Changing a minibinder against an SCP2 domain

A lone arginine sits in a loop at the edge of a largely greasy patch on the target, a bacterial SCP2 domain-containing protein. All structures and binding effects here are computed estimates, which only experiments could confirm.

Target: MTPDVIDTLITELGKSFKKGVFSAQATFYFQMGSHGATATVDGESSAFERGKTVESPDCTCQTSEEMFRKIWFEGYRPGLLDFIGGKIKTNNPLMLQQFLQAFGK

Starting binder: SRKLKLLEKLLKGGLSEIFARFFAKKFEEYEEEGVPLEEIIRELEEYAEEAKKEGNIERYRKFMIVHEGMKAVVEEAEN

Co-folded model of the target and the binder:
Amino acid sequence: MTPDVIDTLITELGKSFKKGVFSAQATFYFQMGSHGATATVDGESSAFERGKTVESPDCTCQTSEEMFRKIWFEGYRPGLLDFIGGKIKTNNPLMLQQFLQAFGK
Amino acid sequence: SRKLKLLEKLLKGGLSEIFARFFAKKFEEYEEEGVPLEEIIRELEEYAEEAKKEGNIERYRKFMIVHEGMKAVVEEAEN
């Protein structure tokens, strides 16, 4: 049985968090195909929950599950075409990049 | 710097500050890594044409803003 993307995210990202990248609390909602996860981070900690648990996240990100896995587990660095072409949809790509930085990506 | 010139062109073209700053940063990363910029510029135009054919005017506009900005910055190094 292959773990779903949310289970894998919670397991791997909880181990990788870099303190100090965020200076204040930030909330993220990731929609990965049919799955969703909410991340809450600050300068000291990160927390992940399945589903949308924050009404107005600071940053939203919508990708396919395949694209998410490529970025987080396979070292793919998304480029201009992914964002403009709609493979990665977000309201704040700078915050998304900061999130990636906080988890060593 | 070409990063700052691109940023100015993207803002002038109508991109939000957040997206313009992000795309200018990606451009700088491409330069530092030696990515073939002419290939990126061609792909932007090709994707813009596909968006136009699909009737996706907003995506077409974004591709063209970035395409024209990058093309101008690259060509200004010659002029």

Below, residues numbered 77 or higher are the target's, and the rest are the binder's. Initially, binder helix 2 runs from target R77 across L80 and F83 to P93, L94 and Q97. Helix 3 meets L81, and helix 4 covers I84 and G85. Each candidate alters the incumbent, the best design so far, which stays unless beaten.

1. What does F19L+R42K+R59K do to the strength of the complex? Result: Weakens it greatly, in the prediction. In helix 2, the smaller L19 only grazes target P93, which F19 rested against. K59 in helix 4 gains a hydrogen bond to the G85 backbone, while position 42 makes no lasting contact either way. F23 also loses F83 and K25 its bond to Q97, suggesting a loosened helix 2.

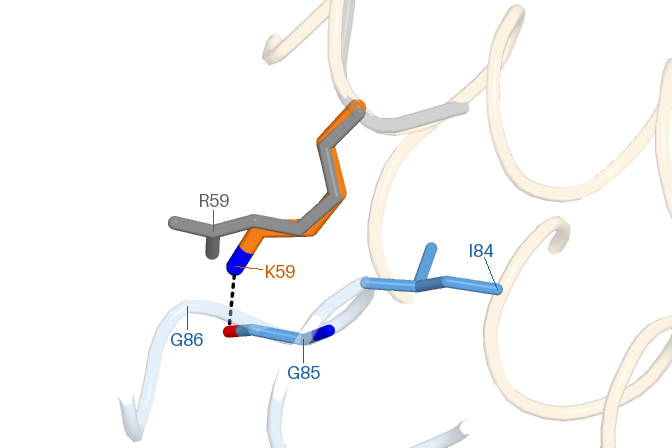
R59K beside target I84, G85 and G86, with the old side chain gray, the new one orange and target residues blue. Dashes in these pictures mark polar contacts in a single prediction; some don't hold up in repeat predictions, and the text doesn't count them.

2. Is R21Q+F22M+E43Y+L44W harmful or helpful? Result: Very harmful to predicted binding, apparently. No reliable pose emerges, so only the old contacts offer clues. F22 in helix 2 spanned target F83, P93, L94 and Q97, a surface that flexible methionine may cover poorly. R21 merely brushed L94, and larger rings replacing E43 and L44 could crowd L81.

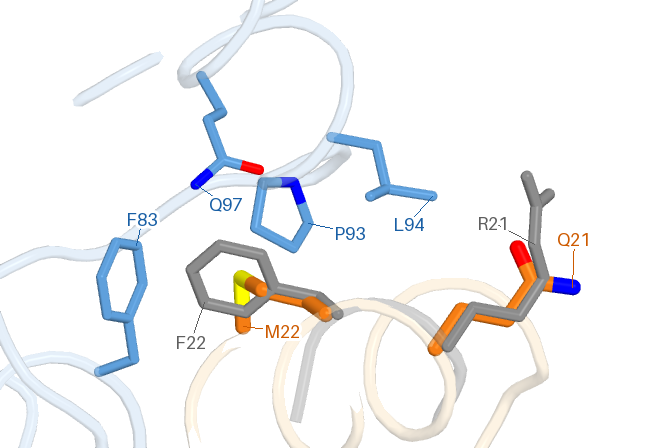
F22M and R21Q overlaid on the incumbent's pose, near target F83, P93, L94 and Q97.

3. Is F19W+K26I+K62T a gain, a loss or neutral for binding? Result: A predicted gain, and the new incumbent. The broader W19 reaches target F83 and T90 as well as P93. I26 keeps L80, giving up a backbone bond to P78 but removing a positive charge near R77. T62 settles against I84, which K62 hardly reached, and R59 now bonds to the I84 and G85 backbone. Better nonpolar coverage plausibly outweighs I18 losing N92 and F23 losing F83, though no change is tested alone.

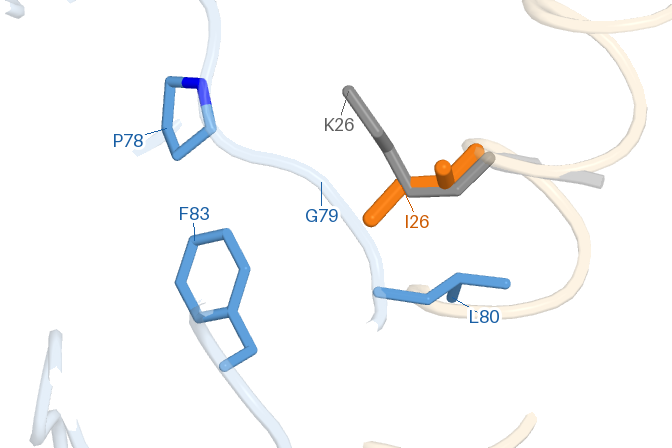
K26I beside target P78, G79, L80 and F83.

4. Can I order F22H+R59Y+F63Y without worrying about losing binding? Result: No, predicted binding drops. The smaller, more polar H22 keeps target F83 and P93 but misses L94 and Q97. Y59 touches G85 without arginine's backbone bonds. Y63 in helix 4 trades L81 contact for a bond to the G85 backbone. The K25 bond to Q97 and E29 salt bridge to R77 also vanish, so the cost may be shared.

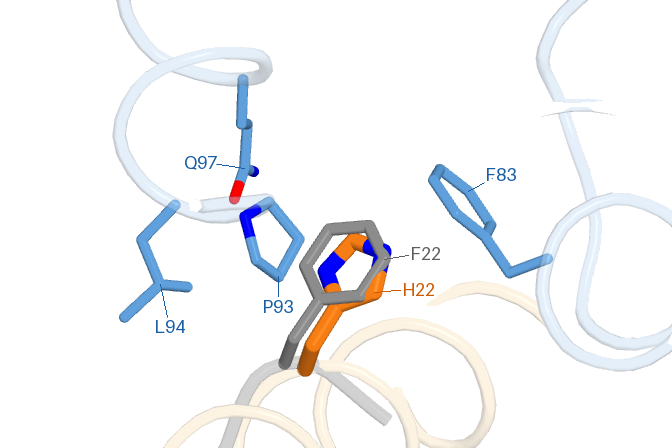
F22H beside target F83, P93, L94 and Q97.

5. If I introduce E29P+E33D+Y47N+V66L, what happens to binding? Result: Predicted binding decreases sharply. Neither P29 nor the shorter D33 keeps its salt bridge to target R77, and proline may distort helix 2. N47 still meets L81 and L66 still meets I84, but L44 leaves L81 and R59 loses its backbone bonds, hinting at a wider shift.

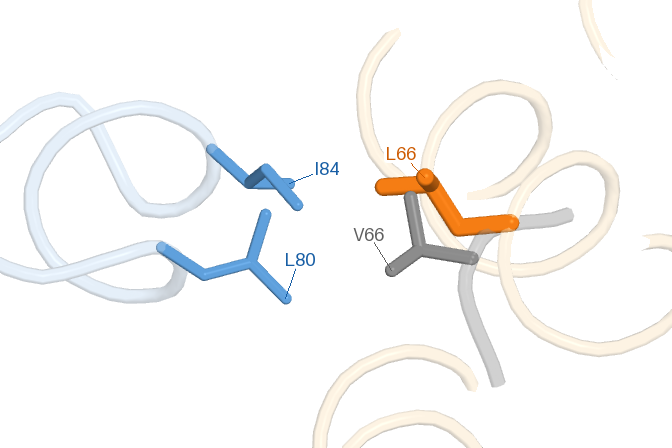
V66L beside target L80 and I84.

6. What does I18Q+R59W+T62L do to the strength of the complex? Result: Weakens it severely, by prediction. The complex cannot be placed with confidence. Glutamine puts a polar group where I18 lay on target P93. Tryptophan probably cannot reproduce R59's bonds to the I84 and G85 backbone, and leucine adds bulk where T62 met I84.

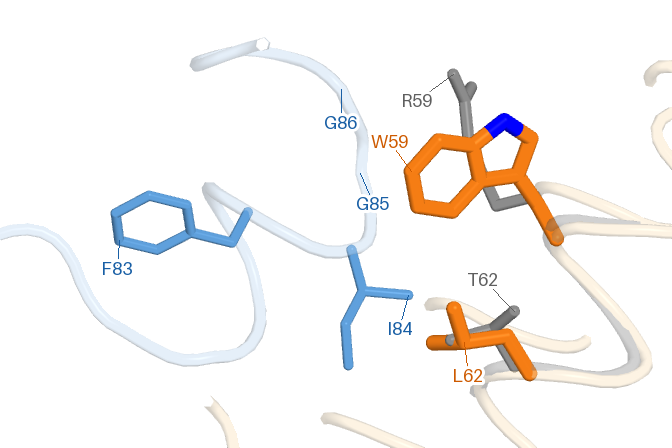
R59W and T62L overlaid on the incumbent's pose, near target F83, I84, G85 and G86.

7. Is E29L+R59K+T62I harmful or helpful? Result: Harmful to modelled binding, apparently. L29 gives up the salt bridge to target R77 and only skims Q97. I62 keeps I84, but F63 loses L81. K59 retains the G85 bond while losing I84 altogether, suggesting that arginine's broad, branched tip matters beyond its charge.

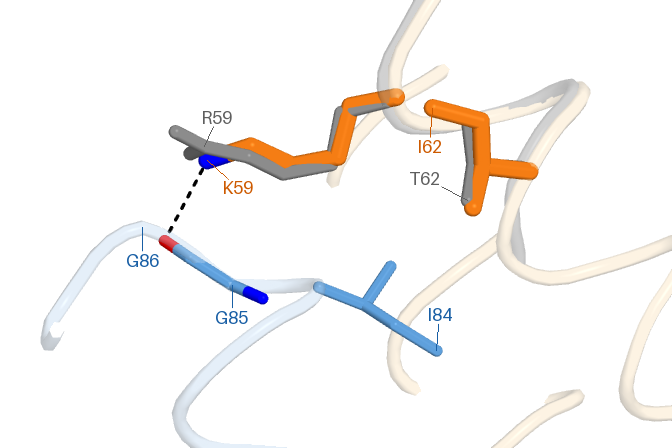
R59K and T62I beside target I84, G85 and G86.

8. Is F23W+E33Q+R59M a gain, a loss or neutral for binding? Result: A large predicted loss. No dependable binding mode appears. F23 in helix 2 lay against target L80 and I84, where tryptophan may be too big. Q33 lacks the charge that paired with R77, and methionine's side chain cannot donate R59's hydrogen bonds.

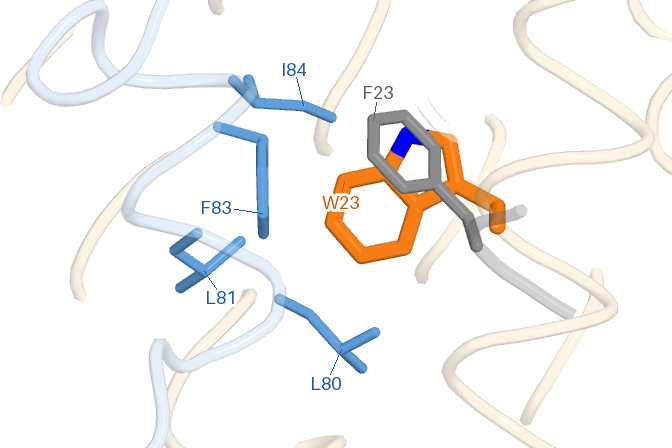
F23W beside target L80, L81, F83 and I84.

9. Can I order I18V+F22Y+E33D+R59M without worrying about losing binding? Result: No, predicted binding falls steeply. The pose is uncertain. Valine shortens the side chain facing target P93, tyrosine adds a hydroxyl at F22's mostly nonpolar seat, and aspartate has less reach toward R77. These look mild, but R59's donor group goes too, so none can be singled out.

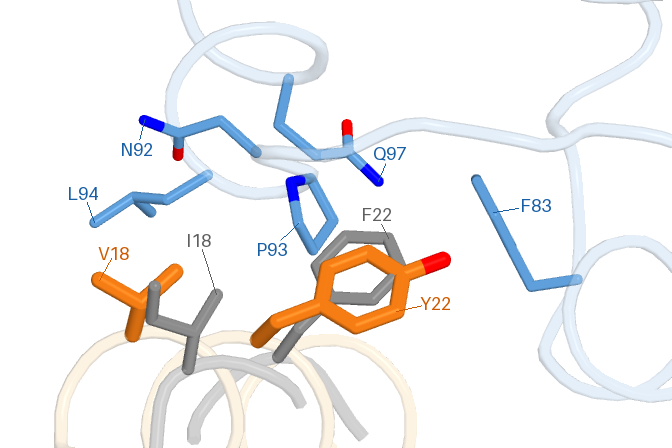
F22Y and I18V beside target F83, N92, P93, L94 and Q97.

10. If I introduce E29K+E33L+R59L, what happens to binding? Result: Computed binding decreases greatly. No trustworthy arrangement is found. Both acidic partners of target R77 are removed, along with R59's bonds to I84 and G85. The binder may thus lose polar anchors on both sides of the patch.

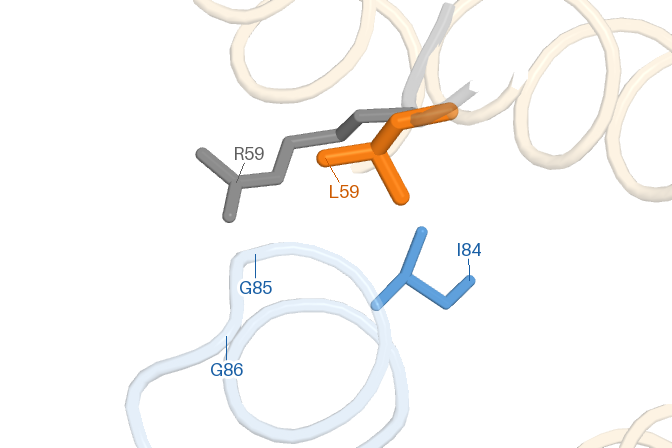
R59L overlaid on the incumbent's pose, near target I84, G85 and G86.

11. What does F23L+E29D+Y30F+F63Y do to the strength of the complex? Result: Weakens it greatly, according to the prediction. Without a credible pose, the cause stays open. Leucine offers target L80 and I84 less surface than F23, and F30 lacks the hydroxyl that probably makes Y30's bond to the L80 backbone. D29 shortens a partner of R77, while Y63 adds a hydroxyl near G85.

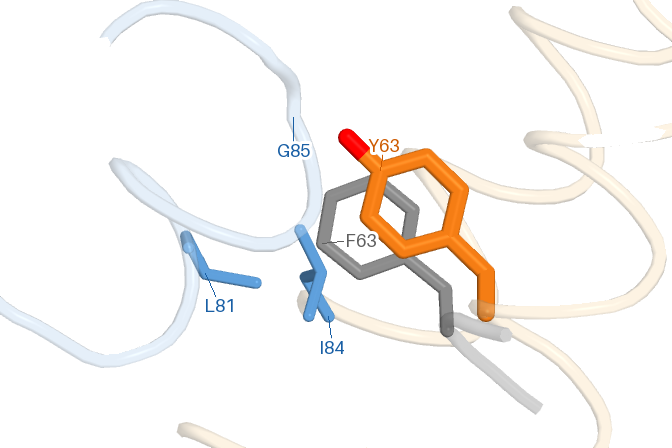
F63Y beside target L81, I84 and G85.

12. Is F22L+Y30E+E33D+Y47H harmful or helpful? Result: Very harmful in the model, apparently. L22 misses target L94, and E30 keeps the L80 backbone bond but loses the ring's packing. D33 still pairs with R77, H47 still meets L81, and I26 gains G79. However, K25's bond to Q97 goes, as does packing of R59 on I84 and F63 on L81. Thinner nonpolar coverage is a likely explanation.

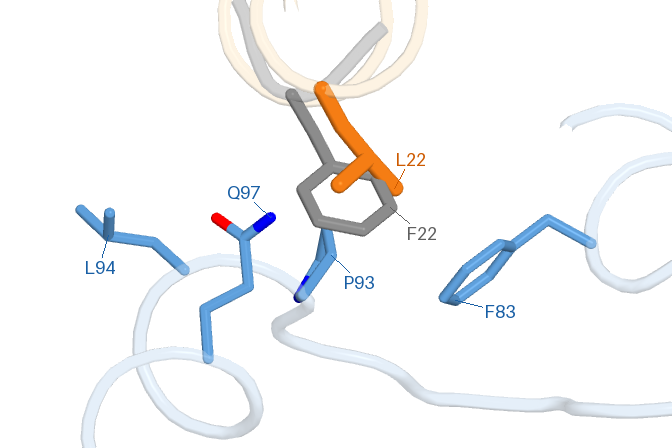
F22L beside target F83, P93, L94 and Q97.

13. Is R21H+F22I+E29K+F63H a gain, a loss or neutral for binding? Result: A large computed loss. The binder finds no convincing placement. Isoleucine replaces the flat ring over target F83 and P93, and polar histidine replaces the one over L81 and I84, possibly undermining both helices. E29's salt bridge also goes, whereas R21 had little contact to lose.

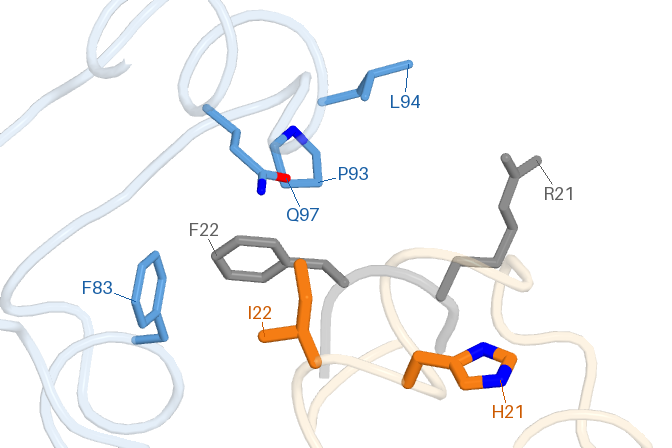
F22I and R21H beside target F83, P93, L94 and Q97.

14. Can I order W19E+K25E+R59Q without worrying about losing binding? Result: No, binding is expected to drop sharply. The model settles on no firm pose. E19 puts a charge where tryptophan covered target F83, T90 and P93, probably a costly place to bury one. K25's bond to Q97 and R59's backbone bonds are also put at risk.

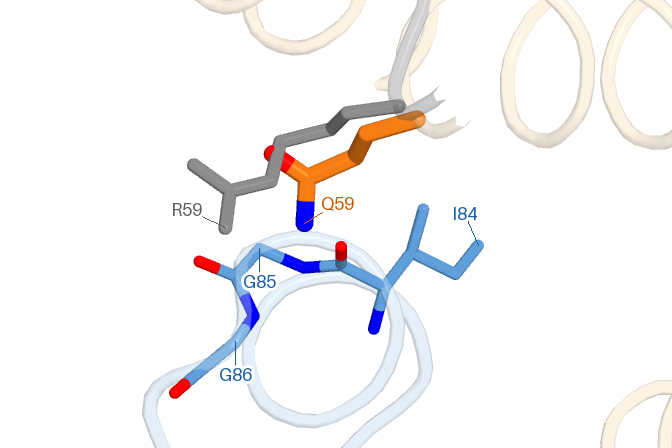
R59Q overlaid on the incumbent's pose, near target I84, G85 and G86.

15. If I introduce K25S+E29R+F63Y+M70I, what happens to binding? Result: Predicted binding increases, and this candidate becomes the incumbent. Small S25 keeps the bond to target Q97. R29 lies against R77 and bonds to the backbone of R77 and P78, which may offset the like charges while E33 keeps its salt bridge. Y63 gives up L81, keeps I84 and bonds to the G85 backbone. I26 gains G79, and position 70 remains only just in reach of L80. F63Y also appears in losing candidates, so credit belongs to the set.

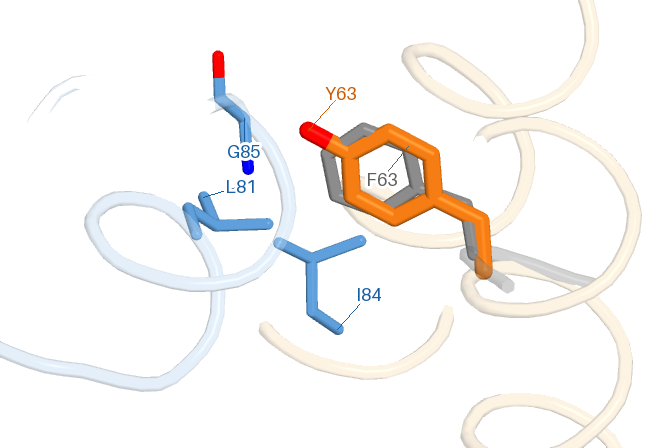
F63Y beside target L81, I84 and G85.

16. What does I18Y+F22M+R29S+Y30F do to the strength of the complex? Result: Weakens it severely, in the prediction. No pose is well supported. Tyrosine may crowd target P93 and L94, where I18 fits, and methionine removes the neighbouring F22 ring. Serine is probably too short for R29's backbone bonds, and F30 drops the hydroxyl near L80.

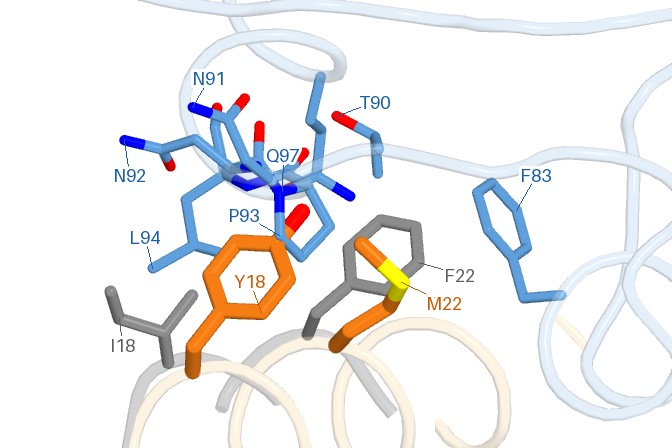
F22M and I18Y overlaid on the incumbent's pose, near target F83, P93, L94 and Q97.

Candidate 15 is the best overall, with a confidently modelled interface and better predicted binding than the start. It carries F19W+K25S+K26I+E29R+K62T+F63Y+M70I.

Final binder: SRKLKLLEKLLKGGLSEIWARFFASIFERYEEEGVPLEEIIRELEEYAEEAKKEGNIERYRTYMIVHEGIKAVVEEAEN

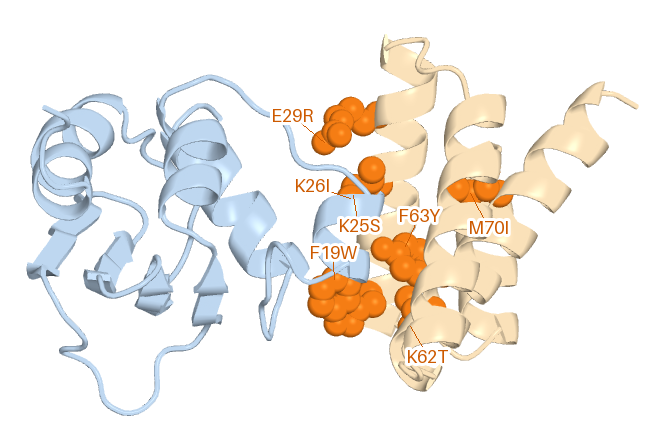
The final complex, with the target pale blue, the binder pale orange and side chains that differ from the start as orange spheres.

The predictions favor a nonpolar centre on binder helix 2: W19 and F22 over target F83 and P93, I18 on P93 and L94, and F23 and I26 on L80. Helix 3 covers L81 with E43, L44 and Y47, while helix 4 surrounds I84 with T62, Y63 and V66.

Around that centre, they favor hydrogen-bond donors for the target's backbone: R29 at R77 and P78, Y30 at L80, R59 at I84 and G85, and Y63 at G85. E33 pairs with R77, and S25 suffices for Q97. Position 29 need not be acidic.

Above all, they argue against replacing F22, R59 or E33, since every candidate doing so fares worse. Fewer candidates warn against smaller or charged residues at 19 and substitutions at 18, 23 or 30. Because changes always come in groups, each preference remains an inference.